The surface that the nanobody covered on its target, a DUF4398 domain-containing protein, was formed by a short loop bearing a tryptophan and by the helices on either side. It was largely nonpolar, but also offered backbone groups for hydrogen bonding and an arginine for charge pairing. All structures and changes in binding described here were computed, and none was measured.

The target sequence was: MPIPGLPEPSIRLALLALAAGLAACAGGNDPQKQLKTLQSWQASVSLTTDAVHRGWAPRRYGAQLRDRASAALNESRKAPPKAASPSALDELRRAERELAERIDTLGRAVAP

The starting nanobody sequence was: EVQLVESGGGLVQAGGSLRLSCVASGITIENHALAWYRQPPGNERDWVATIKGSILLYADSVKGRFTVSRDNAKNTLYLQMNSLEPEDTATYYCWDKESDIWGQGTLVTVSS

The two are predicted to dock like this:
């Protein structure tokens, strides 16, 4: 059975989805929920980059996914977790940098 | 000779469901990248969904409402459309990426 979650290009990526079952705002300032959201985006962006390169999805879809991933990254940077340990915050910031790099790669894949 | 033949289109009220079929001949679709596209009246053809192996990709506008699948024994691609909205009104086409062959299309009309 498919497991729904944050923006997911396939059912298999849903296995990494946090329980979005903590209400829509459950991850507000929760570093573990925020981290899981970023990791879901990392996977979605990478799958989309591959799909565009293989011609399985149009560049227009890839550009739309890039824009949504960019918005999610920006929201994560604006919403620092309130009770994060220093190591949890470091992990979150590394995930943000990795997502930014994958977004940039997708941007090149969808460029004219 | 490769042919794709869509069927299952028709008139349905908003909120309703339809299942489209695309029967392939001249190819074995099992390992092909197959897609559904749609062309709303007066508009350009727009991507809906792709299936390749276990990978399922959906346009944002249909995610959560439409499901693409295939039956390899019947050499048939399906599109299950639920929670239909008037903006889903379009001619729906199946496309095989490997042969670059399109079907003739099947018209779906969703009334309010």
């Amino acid at each position: 059975m498919p497991i729904p979650g944050l923006p997911e290009p396939s059912i298999r990526l849903a296995l990494l989805a946090l329980a979005a079952g903590l209400a829509a705002c459950a991850g507000g300032n929760d570093p573990q929920k925020q981290l899981k959201t970023l990791q879901s985006w990392q996977a979605s962006v990478s799958l989309t980059t591959d799909a565009v390169h293989r011609g399985w999805a149009p560049r227009r879809y890839g550009a739309q996914l890039r824009d949504r991933a960019s918005a999610a990254l920006n929201e994560s940077r604006k919403a620092p977790p309130k009770a994060a340990s220093p190591s949890a915050l470091d992990e979150l910031r590394r995930a943000e940098r990795e997502l930014a790099e994958r977004i940039d790669t997708l941007g090149r894949a969808v460029a004219p | 000779e490769v042919q794709l033949v869509e069927s299952g289109g028709g008139l349905v009220q908003a909120g309703g469901s339809l299942r489209l079929s695309c029967v392939a001949s001249g190819i074995t679709i099992e390992n092909h990248a197959l897609a559904w596209y749609r062309q709303p009246p007066g508009n350009e053809r727009d991507w809906v969904a792709t299936i390749k192996g276990s990978i399922l990709l959906y346009a944002d506008s249909v995610k959560g409402r439409f499901t693409v699948s295939r039956d390899n024994a019947k050499n048939t691609l399906y599109l299950q459309m639920n929670s239909l909205e008037p903006e889903d009104t379009a001619t729906y086409y199946c496309w095989d990426k490997e042969s670059d062959i399109w079907g003739q299309g099947t018209l779906v009309t969703v009334s309010s």

Residues were numbered sequentially along each chain, not by an antibody scheme. In the starting model, target Trp56 was surrounded by binder Ala33 from CDR1, the first of the three variable loops, and by Thr50, Lys52, Ile55 and Leu57 from CDR2. In the binder framework, Trp47 lay against target Ala57, Pro58 and Tyr61, and Asp60 formed a salt bridge with target Arg68. Lys97 in CDR3 rested on target Gly55. Each trial was made on, and compared with, the best design up to that point, called the working design.

The first trial combined T50L and Y58V in CDR2, and the modelled interaction became much weaker. Binder Thr50 had both packed against target Trp56 and hydrogen-bonded to its backbone, whereas binder Tyr58 had only grazed target Tyr61. The variant could not be placed on the target with confidence. Leucine is bulkier than threonine and has no hydroxyl to make that bond, a plausible cause of the loss, although the two edits were not separated.

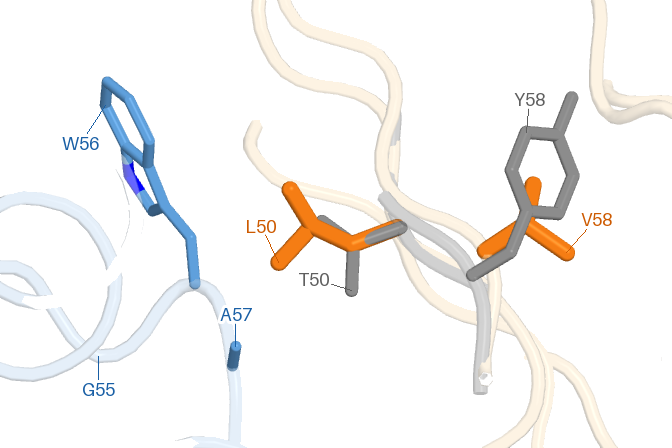
The T50L and Y58V edits near target Gly55, Trp56 and Ala57, with old side chains in gray, new ones in orange and target residues in blue. Only one of the repeated predictions is pictured each time, with dashes for its possible hydrogen bonds; the discussion ignores those that don't recur across predictions.

The second trial paired Y58V with the adjacent L57W and was predicted to improve binding greatly. Binder Leu57 had reached only target Trp56, but in a shifted pose the new tryptophan lay against target Ala51, Trp56, Ala57 and Tyr61. Binder Val58, like the tyrosine before it, hardly met the target. The broad indole ring probably joined the loop and its flanking helices into one contact surface, though the gain belonged to the pair. Both edits entered the working design.

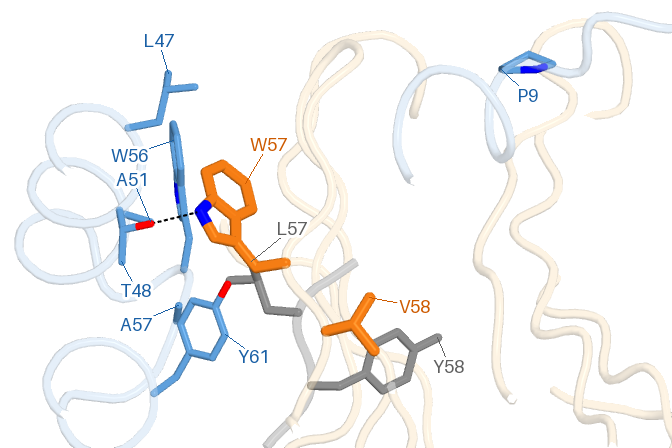
The L57W and Y58V edits among target residues including Leu47, Thr48, Ala51, Trp56, Ala57 and Tyr61.

With A33G in CDR1 and V58L in CDR2, the modelled interaction weakened sharply. The methyl group of binder Ala33 had touched target Trp56, while binder Val58 was peripheral. No reliable pose emerged for the variant. Glycine would remove that methyl contact and loosen the backbone, but a contribution from the leucine could not be excluded.

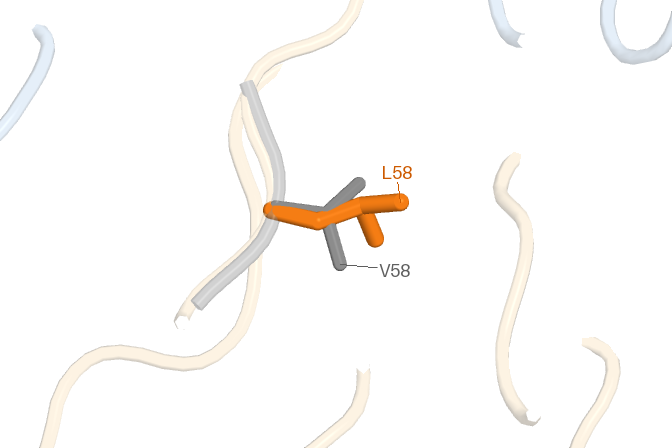
The V58L edit, with no target residue near enough to be drawn.

A33T, tried alone, was predicted to impair binding severely. The alanine's contact with target Trp56 gave way to a complex of uncertain geometry. Threonine branches close to the backbone and adds a polar group, so the result suggested little tolerance for extra bulk or polarity beside the target's ring.

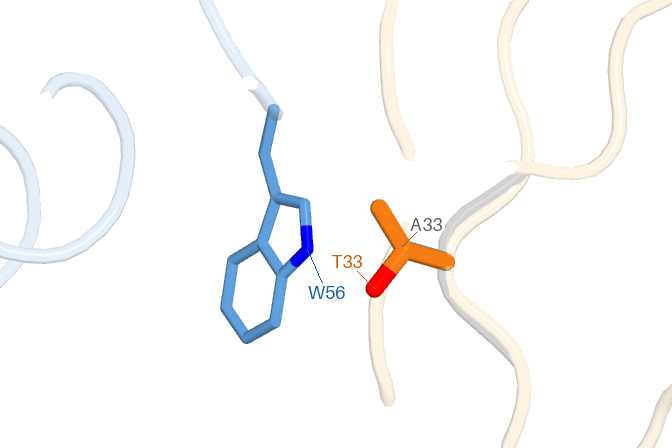
The A33T edit beside target Trp56.

The fifth trial introduced I55V in CDR2, and the modelled interaction grew stronger. Binder Ile55 had only brushed target Leu47 in the working design, whereas valine, one carbon smaller, packed against it as the pose shifted. In this arrangement binder Trp57 also reached target Leu47 and hydrogen-bonded to target Thr48. A shorter side chain that remained hydrophobic may have let CDR2 settle more snugly on the helix. The edit was carried forward.

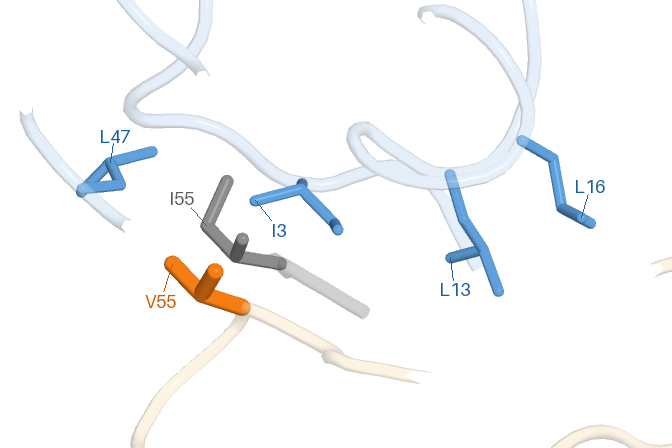
The I55V edit with target Ile3, Leu13, Leu16 and Leu47.

T50I and S54N, both in CDR2, made the modelled interaction far weaker. Binder Ser54 had held no lasting contact, while binder Thr50 had supplied the hydrogen bond to the backbone of target Trp56. The variant's position was too uncertain to read new contacts from. Isoleucine keeps threonine's branching but is larger and lacks the hydroxyl, which made position 50 the likelier, though unproven, source of the loss.

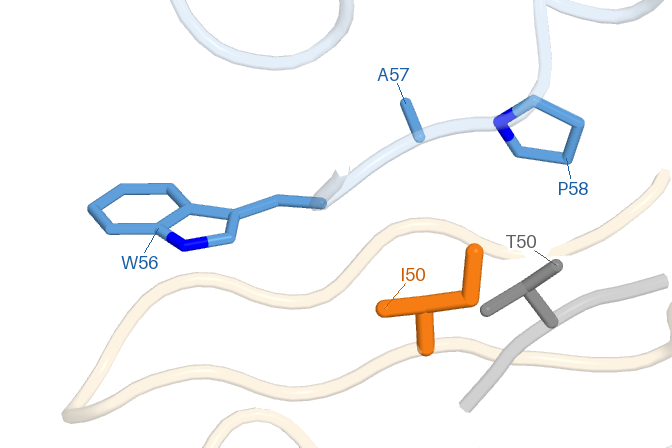
The T50I edit near target Trp56, Ala57 and Pro58.

The seventh trial placed L56P in CDR2, with a large predicted impairment of binding. Binder Leu56 had made only glancing contact with target Leu15, so lost packing hardly explained why the variant had no dependable pose. Proline restricts the backbone and removes its amide hydrogen, and it may have distorted the segment that presented binder Val55 and Trp57.

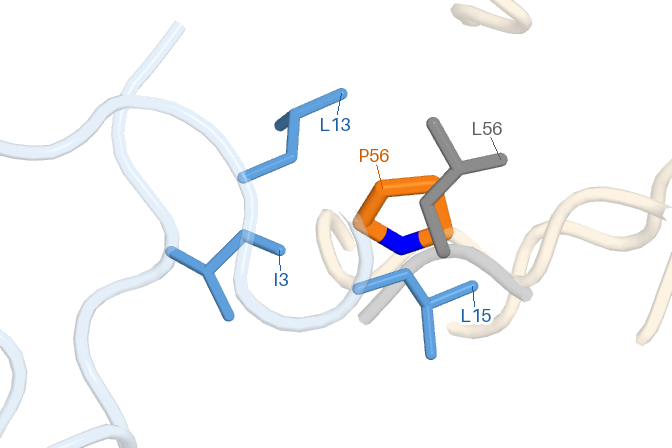
The L56P edit with target Ile3, Leu13 and Leu15.

W57L and V58Y restored two starting residues, and the modelled interaction became much weaker. Binder Trp57 had spanned target Leu47, Ala51, Trp56, Ala57 and Tyr61 and bonded to target Thr48, while binder Val58 had merely skimmed target Tyr61. The reverted design had no well-defined placement. Leucine could offer neither the indole's area nor its hydrogen bond, and the returning tyrosine evidently did not compensate.

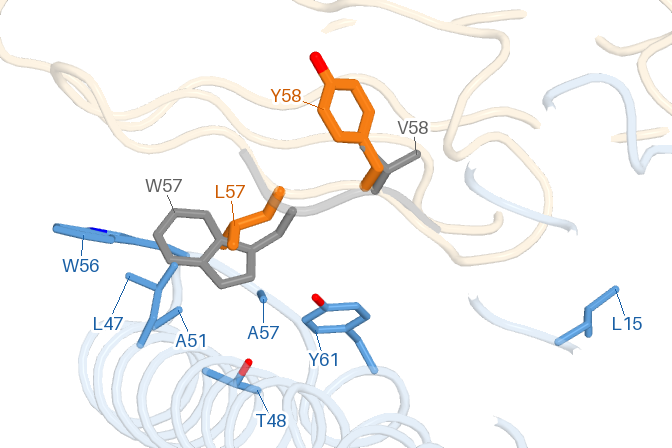
The W57L and V58Y edits with target Leu15, Leu47, Thr48, Ala51, Trp56, Ala57 and Tyr61.

S54M left predicted binding essentially unchanged. Where the CDR2 serine had lacked a steady partner, methionine reached target Leu13 in an altered pose. An added contact thus did not guarantee a gain, perhaps because ordering a flexible side chain at the rim cost about as much as it returned. The working design kept serine.

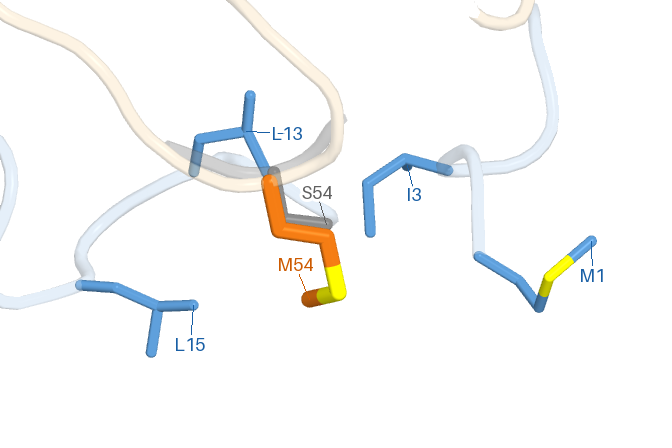
The S54M edit near target Met1, Ile3, Leu13 and Leu15.

In the tenth trial, W57T alone was predicted to impair binding greatly. The tryptophan's packing from target Leu47 to Tyr61 and its bond to target Thr48 were replaced by no arrangement that could be trusted. This isolated the importance of binder position 57. Threonine can form hydrogen bonds, but was presumably too short to bridge the same surface.

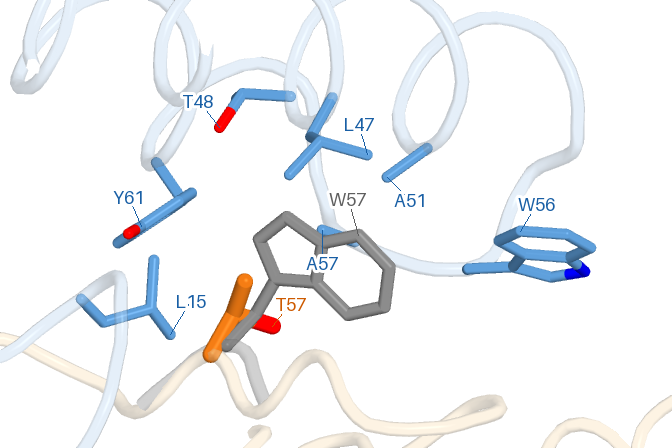
The W57T edit facing target Leu15, Leu47, Thr48, Ala51, Trp56, Ala57 and Tyr61.

When T50V in CDR2 was combined with W95T in CDR3, the modelled interaction got weaker. In a shifted pose, binder Val50 still lay against target Trp56 but made no bond to its backbone, and binder Thr95 lost the tryptophan's faint contact with target Gly55. Valine nearly matches threonine in shape, which may explain why this variant fared less badly than those with leucine or isoleucine. The pattern suggested that both size and the hydroxyl mattered at position 50, although each substitution there came with a second edit.

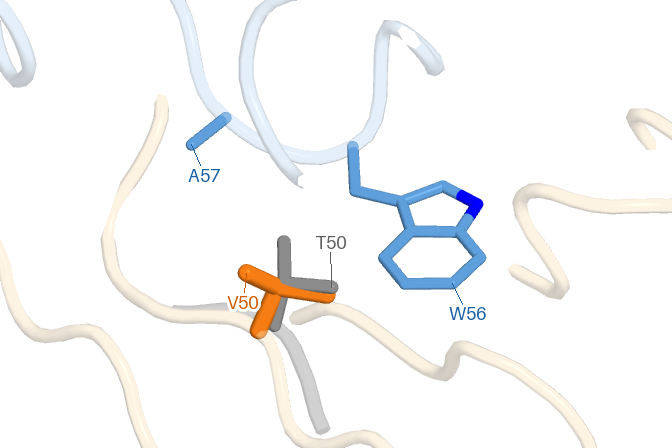
The T50V edit beside target Trp56 and Ala57.

The CDR2 pair K52L and V55Q weakened the modelled interaction by a wide margin. Binder Lys52 had lain against target Trp56, and binder Val55 against target Leu47, but the variant's contacts could not be established. Branched leucine may have fitted the ring less well than lysine's long, flexible chain, and glutamine brought a polar amide to a nonpolar contact. Either edit could have been responsible.

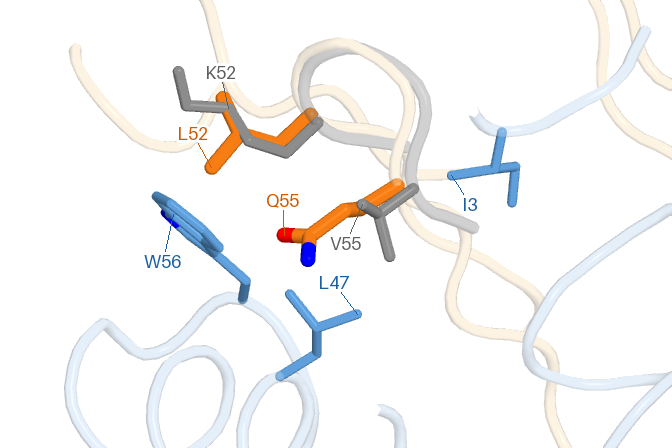
The K52L and V55Q edits with target Ile3, Leu47 and Trp56.

D100N in CDR3 made no appreciable difference to predicted binding. Neither aspartate nor asparagine held a steady contact with the target, consistent with a negative charge that mattered little to this interface. The working design stayed as it was.

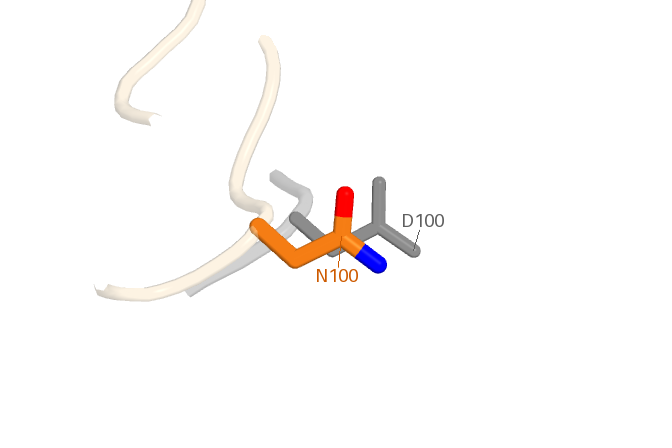
The D100N edit, with no target residue close enough to be shown.

The fourteenth trial, W57S, left the modelled interaction far weaker. Serine removed the ring that had covered target Trp56 and the neighbouring helical residues, and the binder no longer took up a credible pose. As with threonine, a small hydroxyl-bearing side chain appeared unable to stand in for a large aromatic one.

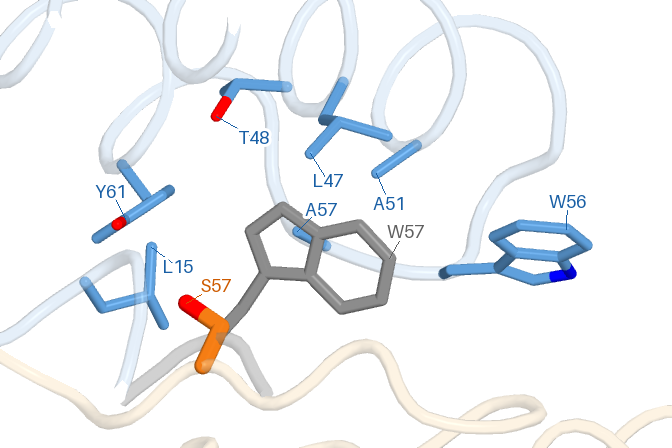
The W57S edit with target Leu15, Leu47, Thr48, Ala51, Trp56, Ala57 and Tyr61.

W95Q was then combined with D100N in CDR3, and the pair was predicted to improve binding. Binder Trp95 had scarcely touched target Gly55, and neither new residue made a lasting contact. The pose shifted, however, and binder Lys97 gained a hydrogen bond to the backbone of target Gly55. Since D100N alone had been neutral, the gain pointed to W95Q, by itself or together with the asparagine. Removing a bulky, little-used ring may have allowed CDR3 to sit more favourably. Both edits were retained.

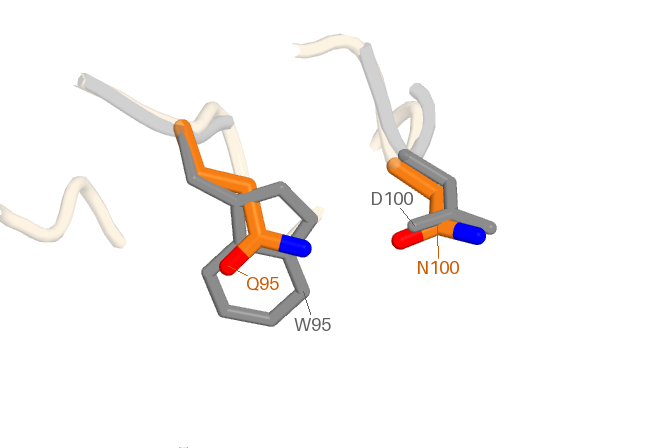
The W95Q and D100N edits, with no target residue near enough to be drawn.

A33L in CDR1 with S54G in CDR2 was predicted to impair binding heavily. Binder Ala33 had still rested on target Trp56, and binder Ser54 by then lightly touched target Pro4 and Gly5. The variant could not be positioned reliably. Crowding of the target's ring by leucine would agree with the result for A33T, although glycine might also have loosened CDR2.

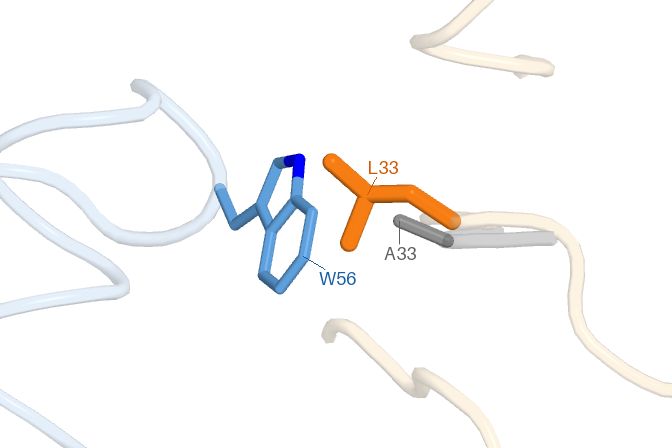
The A33L edit beside target Trp56.

The best design overall came from the fifteenth trial and carried I55V, L57W, Y58V, W95Q and D100N. Its modelled interaction was far stronger than that of the starting nanobody, and its interface was predicted with confidence.

Its sequence was: EVQLVESGGGLVQAGGSLRLSCVASGITIENHALAWYRQPPGNERDWVATIKGSVLWVADSVKGRFTVSRDNAKNTLYLQMNSLEPEDTATYYCQDKESNIWGQGTLVTVSS

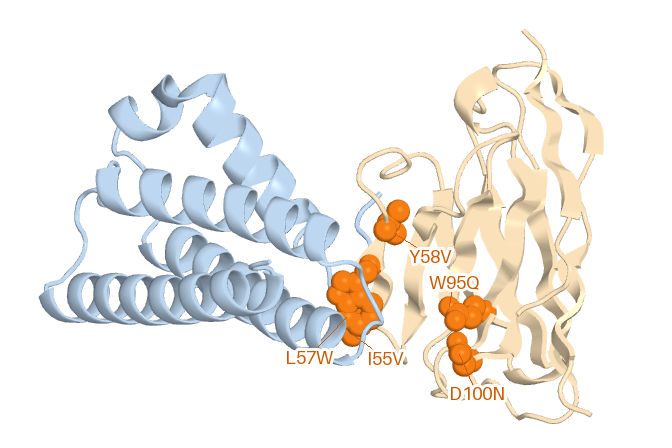
The whole final complex, with the target in pale blue, the binder in pale orange and side chains that differ from the start as orange spheres.

Taken together, the predictions favoured a binder that enclosed target Trp56 and extended onto the adjoining helices. This called for tryptophan at binder position 57, packing across target Leu47, Ala51, Trp56 and Tyr61 and bonding to target Thr48. It also called for alanine at binder position 33, threonine at 50 to engage the backbone of target Trp56, and a compact hydrophobic valine at 55 against target Gly5 and Leu47. Binder Lys52 and Lys97 lay against the same target tryptophan, the latter also bonding to the backbone of target Gly55, while glutamine appeared preferable to tryptophan at binder position 95.

The framework, which no trial altered, contributed aromatic packing from Trp47 and salt bridges from Asp46 and Asp60 to target Arg60 and Arg68, respectively, although binder Lys63 left a like charge near target Arg68. The predictions argued most directly against small side chains at binder position 57, threonine at 33 and proline at 56. Less directly, through paired edits, they disfavoured glycine or leucine at 33, purely hydrophobic replacements at 50, and leucine at 52 combined with glutamine at 55.